Q: The target is a nuclear transport factor 2 family protein from Pseudonocardiaceae.

Target sequence: MSARTDLGYDPDRLCAEFLAPWNDHDVEAAIATFSGDGFWEFTVGSEPWGRTYTGREALREAIGAVFTAIPDIHYEVVRYHAAPTHLTMEVLVTGTNGEGKKLNYQACDILSLDAGKVTGKRSYRKVVS

Starting minibinder: MTPEEMAEILGTAWASDFPEDEAYVLIEYKEELASFSDEELKEIKKLAAKLVREARKKRKAAQ

Every structure and outcome here is a computed prediction, not a laboratory measurement.

Is Glu22Trp, in the binder's second helix, a favourable change for binding?

A: No, it is predicted to be unfavourable, so the starting design stays. Glu22 lies against target Ala69 and hydrogen-bonds to the backbone of target Gly98. Tryptophan keeps only the Ala69 contact, and binder Trp14 comes away from target Gly98 and Glu99. A bulky ring seems a poor replacement for that polar link.

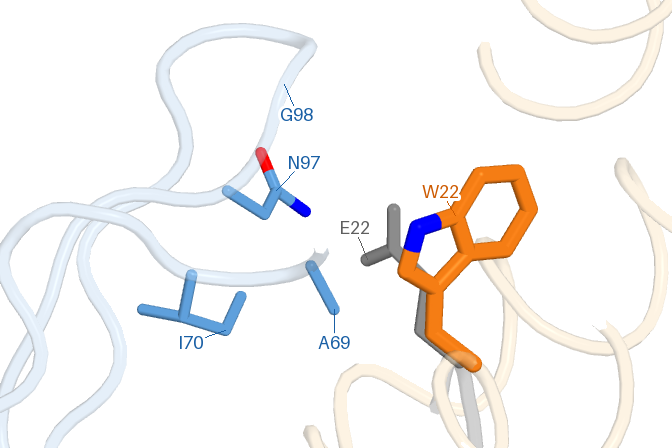
Glu22Trp near target Ala69, Asn97 and Gly98, with the old side chain gray, the new one orange and target residues blue. These views use one predicted model apiece and draw its polar contacts as dashes; a bond that most other predictions lack is treated as absent in the text.

Q: Do Glu28Gln and Val52His together tighten or loosen the complex?

A: They loosen the modelled complex. Glu28's salt bridge to target Arg51 becomes a hydrogen bond. In the third helix, His52 adds a hydrogen bond to target Glu99, but binder Arg56 loses its salt bridge to that residue. Giving up charge pairs may be the cost, though neither substitution is tested alone.

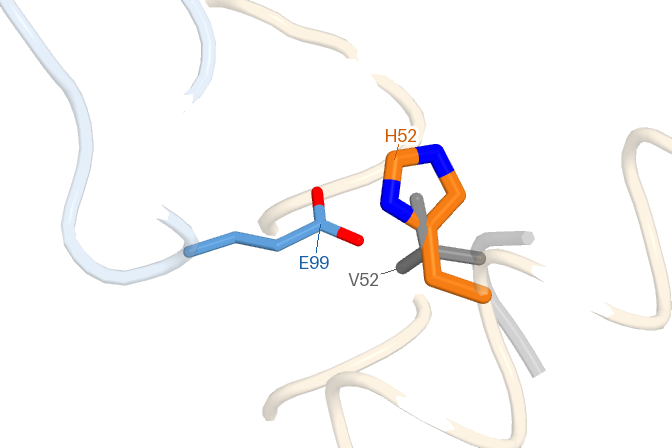
Val52His beside target Glu99.

Q: Is Lys30Leu a gain-of-affinity substitution?

A: No, predicted affinity falls sharply. Lys30, in the second helix, only grazes target Glu61, yet the leucine mutant cannot be placed reliably on the target. A positive charge may suit this acidic neighbour, but so light a contact hardly explains so large a drop.

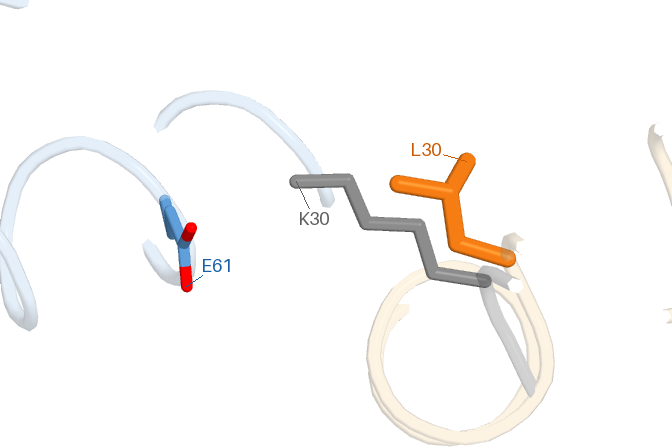
Lys30Leu beside target Glu61.

Q: How does a mutant with Asp21Glu and Leu26Arg compare with the best design so far?

A: It probably underperforms the starting design, which still leads. The longer Glu21 keeps Asp21's contact with target Val44 but loses the salt bridge to target Arg125. Arg26 rests on target Thr68 and Ala69 as leucine does, bringing a charge to a largely nonpolar contact. Either change could be responsible.

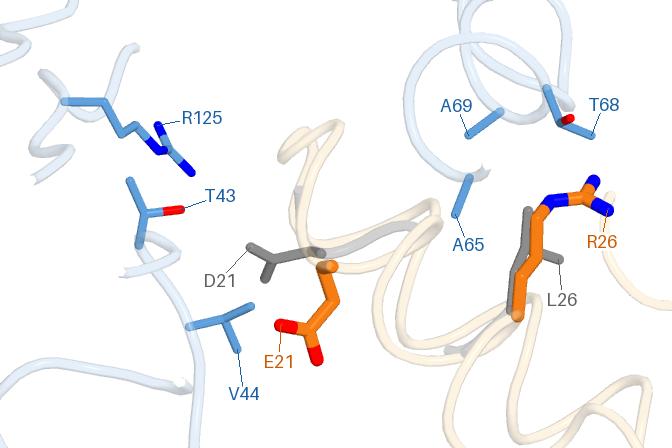
Leu26Arg and Asp21Glu, with target Val44, Thr68, Ala69 and Arg125.

Q: After Asp21Asn and Ala23Val, does the binder hold the target more or less avidly?

A: More avidly, the prediction suggests, and this becomes the best design so far. Val23 puts more nonpolar bulk against the target residues that alanine meets: Phe42, Ala65 and Val66. Asn21 only brushes target Val44 and gives up the salt bridge to target Arg125, which binder Glu20 takes over. Binder Glu22 also gains a hydrogen bond to target Asn97. The credit belongs to the pair.

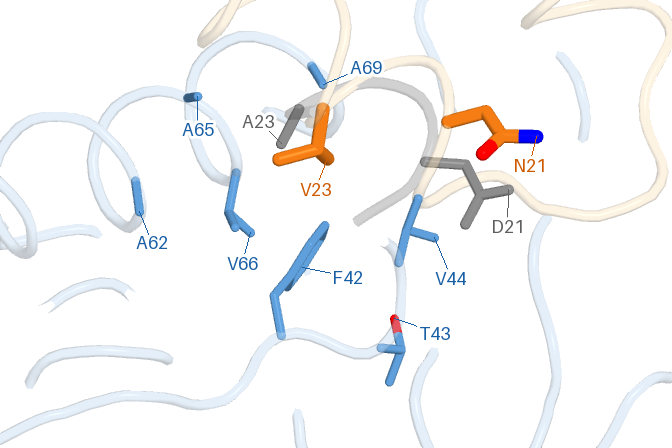
Ala23Val and Asp21Asn, with target Phe42, Val44, Ala65 and Val66.

Q: Would one expect adding Pro19Ala and Lys57Arg to weaken binding?

A: No, better binding is expected, and both are carried forward. Near the start of the second helix, Pro19 touches target Leu103 and Tyr105. Alanine keeps only Leu103, while binder Glu20 gains a hydrogen bond to Tyr105. Removing the rigid ring may let this segment settle differently. Neither residue at binder position 57 contacts the target consistently, but a contribution from it cannot be excluded.

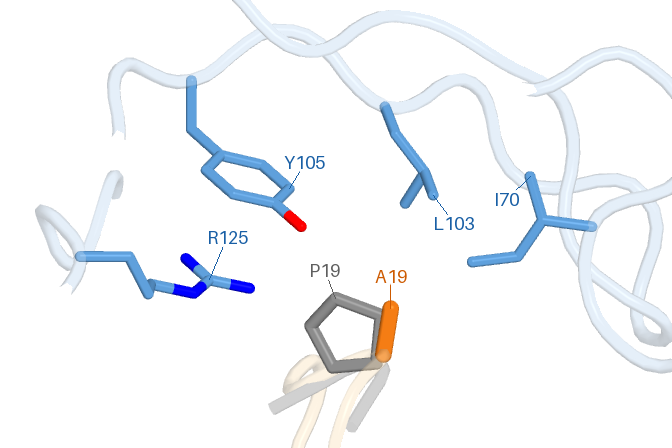
Pro19Ala near target Ile70, Leu103 and Tyr105.

Q: Is the combination of Glu20Tyr and Leu26Ala favourable?

A: No, it is predicted to be strongly unfavourable. Tyr20 reaches among target Trp40, Phe42, Val66, Ile70 and Ile73 and hydrogen-bonds to target Tyr75, but forfeits glutamate's bonds to target Tyr105 and Arg125. Ala26 loses leucine's hold on target Thr68 and Ala69. The new aromatic packing apparently cannot offset these losses.

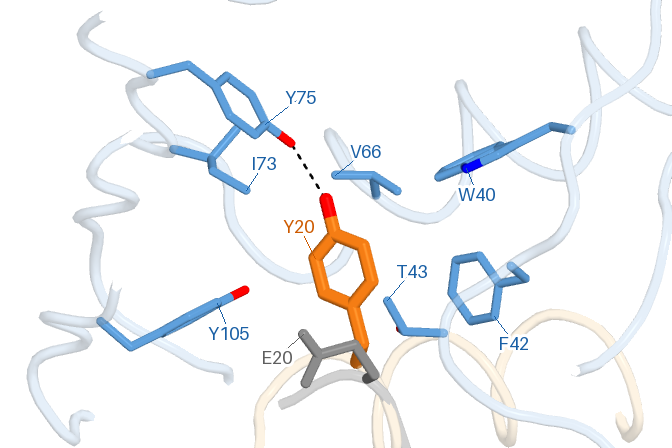
Glu20Tyr among target Trp40, Phe42, Val66, Ile73, Tyr75 and Tyr105.

Q: Does Trp14Tyr, in the first helix, tighten or loosen the complex?

A: It loosens the modelled complex. Both rings lie on the target loop at Gly98 and Glu99, although binder Glu22 loses touch with target Ala69 in the mutant. The contacts offer little explanation beyond that.

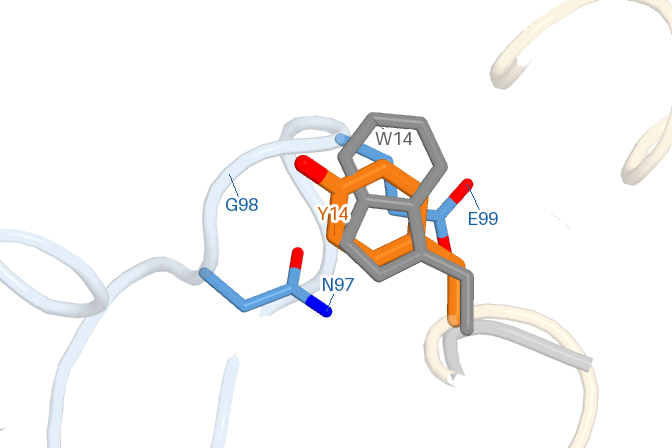
Trp14Tyr beside target Asn97, Gly98 and Glu99.

Q: Do Asp17Gln and Val23Arg bring a gain in affinity?

A: No, predicted affinity drops steeply, and no dependable bound arrangement emerges. Asp17, in the loop before the second helix, forms a salt bridge with target Lys101 that neutral glutamine cannot make. Val23 sits against target Phe42, Ala65 and Val66, a nonpolar patch likely to reject a long, charged arginine. Either could do the damage.

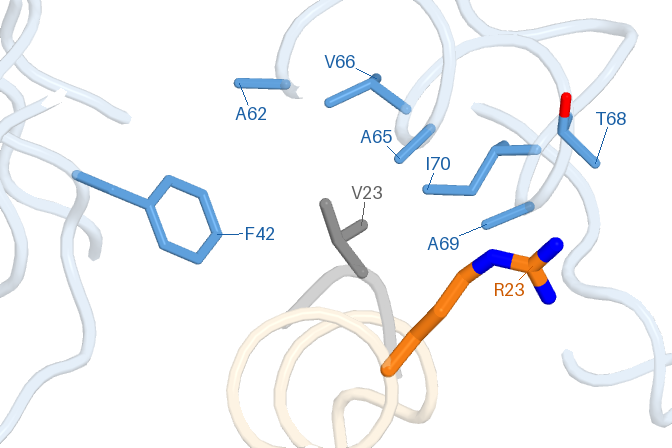
Val23Arg among target Phe42, Ala65, Val66 and Ala69.

Q: How does Glu22Val with Arg56Lys compare with the best design so far?

A: It probably falls far short, and its position on the target is uncertain. Valine's side chain cannot make Glu22's hydrogen bonds to target Asn97 and the Gly98 backbone. Lysine keeps the charge that pairs Arg56 with target Glu99, though with less reach. Lost polar links at binder position 22 would fit the tryptophan result, but the effects are not separated here.

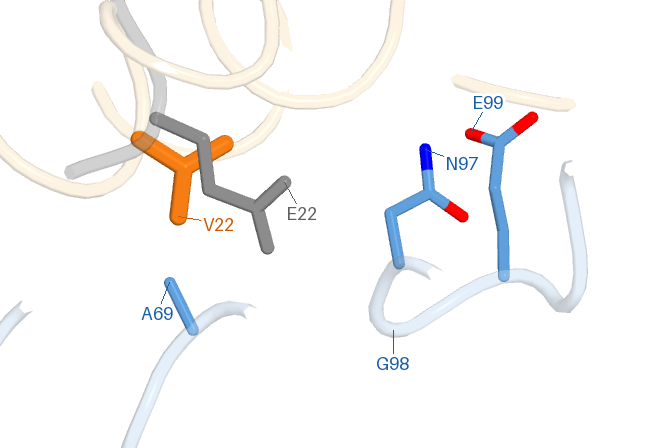
Glu22Val near target Ala69, Asn97 and Gly98.

Q: After Asn21Met, is binding more or less avid?

A: Apparently neither; predicted binding looks about the same, so Asn21 stays. Methionine lies more fully against target Val44, while binder Glu22 loses its packing against target Asn97. Extra nonpolar contact here seems to buy little.

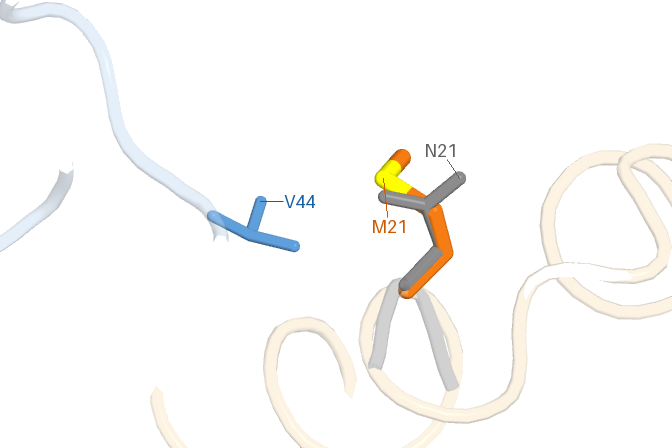
Asn21Met beside target Val44.

Q: Would one anticipate weaker binding from Val52Ala?

A: No, stronger binding is predicted, making this the best design so far. Both side chains make only glancing contact with target Glu99, and nothing else changes at the interface, so the contacts do not explain the gain.

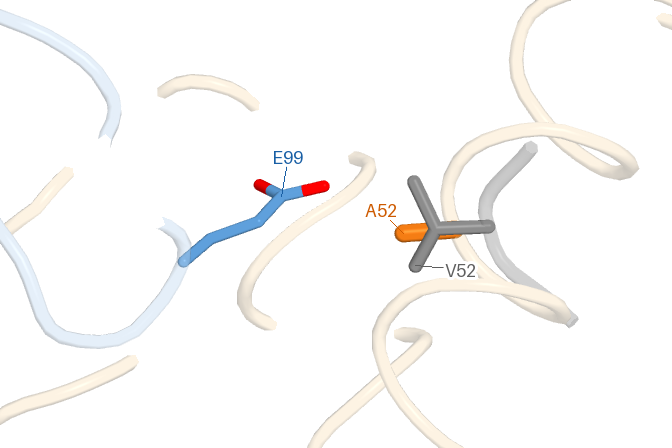
Val52Ala beside target Glu99.

Q: Are Trp14Tyr, Phe18Asn and Asn21Met favourable together?

A: No, the prediction is unfavourable. In the binder's loop, Phe18 lies against target Thr43, Val44 and Arg125, and asparagine exchanges all that for a hydrogen bond to Arg125. Tyr14 stays on target Gly98 and Glu99, Met21 meets target Val44, and binder Glu20 loses its packing on target Thr43. Trp14Tyr also fares worse alone, so Asn18 need not be the cause.

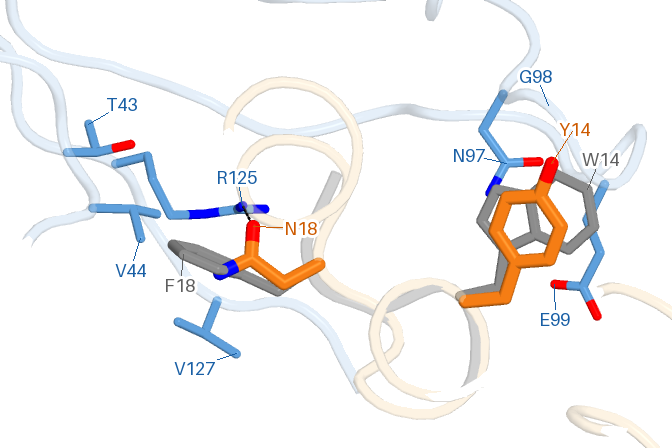
Trp14Tyr and Phe18Asn, with target Thr43, Val44, Gly98, Glu99 and Arg125.

Q: Do Trp14Tyr, Phe18Asn and Val23Ala tighten or loosen the complex?

A: They tighten the modelled complex, and all three are carried forward. Asn18 now hydrogen-bonds to target Thr43 and Tyr105 and rests against target Arg125. The backbones of binder Ser16 and Ala19 gain hydrogen bonds to Arg125 and Tyr105 respectively, while binder Glu20 loses its bond to Tyr105. Tyr14 and Ala23 keep their predecessors' contacts.

The previous mutant shares two of these substitutions, so their value seems to depend on the neighbouring residues. Returning to alanine at binder position 23 may let the loop settle into this polar network.

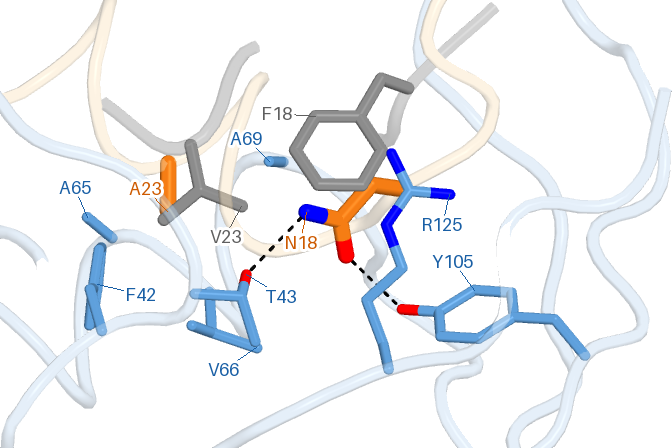
Val23Ala and Phe18Asn, with target Phe42, Thr43, Ala65, Val66, Tyr105 and Arg125.

Q: Do Tyr14Trp and Asn21Asp increase affinity?

A: No, predicted affinity is about unchanged, so neither is kept. Trp14 covers the same target loop as tyrosine, and Asp21 adds a salt bridge to target Arg125. Meanwhile, binder Glu22 loses its hydrogen bond to target Asn97, and binder Lys30 loses a salt bridge to target Glu61. Gains and losses may cancel.

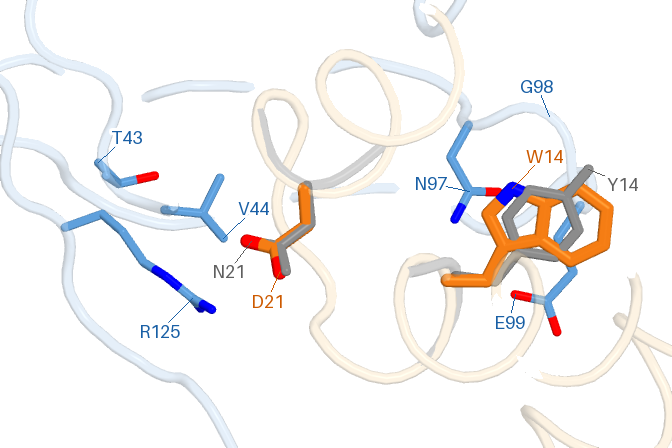
Tyr14Trp and Asn21Asp, with target Val44, Gly98, Glu99 and Arg125.

Q: How does Asn18Asp compare with the best design so far?

A: It probably matches it, and Asn18 stays. Aspartate keeps the hydrogen bonds to target Thr43 and Tyr105 and adds a salt bridge to target Arg125. However, binder Glu20, while gaining a hydrogen bond to target Ser123, now sits near the like-charged target Asp109. That repulsion could offset the new attractions.

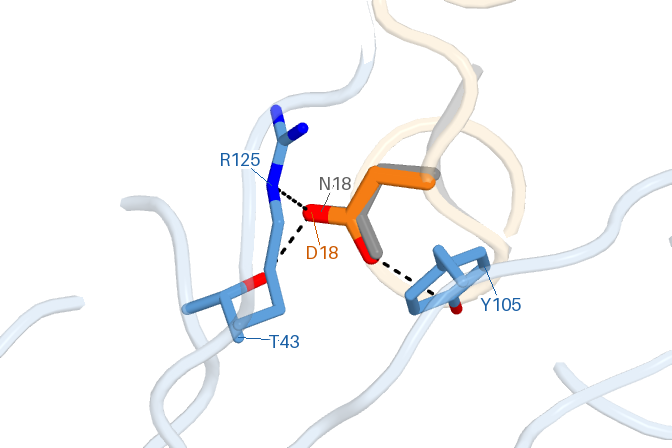
Asn18Asp with target Thr43, Tyr105 and Arg125.

Q: Which design is best overall?

A: The one carrying Trp14Tyr, Phe18Asn, Pro19Ala, Asp21Asn, Val52Ala and Lys57Arg, with position 23 back at alanine. It is predicted to bind far better than the start, with a confidently modelled interface.

Final sequence: MTPEEMAEILGTAYASDNAENEAYVLIEYKEELASFSDEELKEIKKLAAKLAREARRKRKAAQ

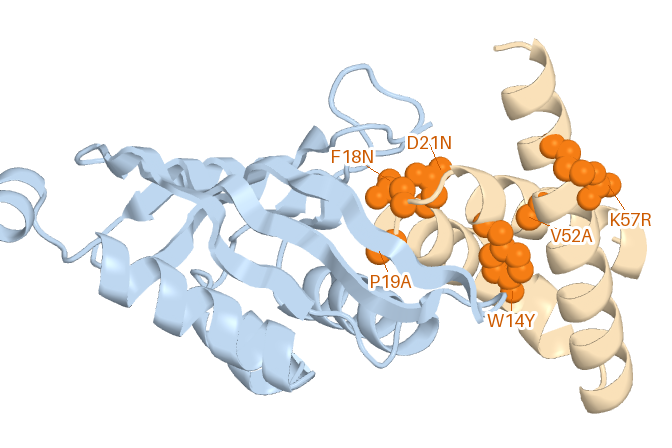
The final complex, with the target pale blue, the binder pale orange and side chains that differ from the start as orange spheres.

Q: What does this target want from a binder?

A: The predictions favour a helix with a nonpolar face against target Phe42 and the target helix running from Glu61 to Ala69. On the binder, that means a small residue at 23 and leucine at 26, alongside Tyr24 and Ile27, which make broad contacts but are never varied.

Around that core, they favour polar partners. Binder position 18 suits asparagine or aspartate, bonding to target Thr43 and Tyr105, at least with Ala19 and Ala23 present. Binder Glu20 bonds to target Thr43, and binder Glu22 to target Asn97 and Gly98. Salt bridges join binder Asp17, Glu28, Lys30 and Arg56 to target Lys101, Arg51, Glu61 and Glu99, respectively. An aromatic ring at binder position 14 covers the target's Gly98 loop, position 21 accepts several side chains, and alanine is preferred to valine at 52.

The predictions argue against tryptophan at binder position 22 and leucine at 30. Less certainly, because these come in pairs, they discourage arginine at 23 or 26, tyrosine at 20, valine at 22 and alanine at 26. Adding another salt bridge to target Arg125 brings the final design no clear predicted gain.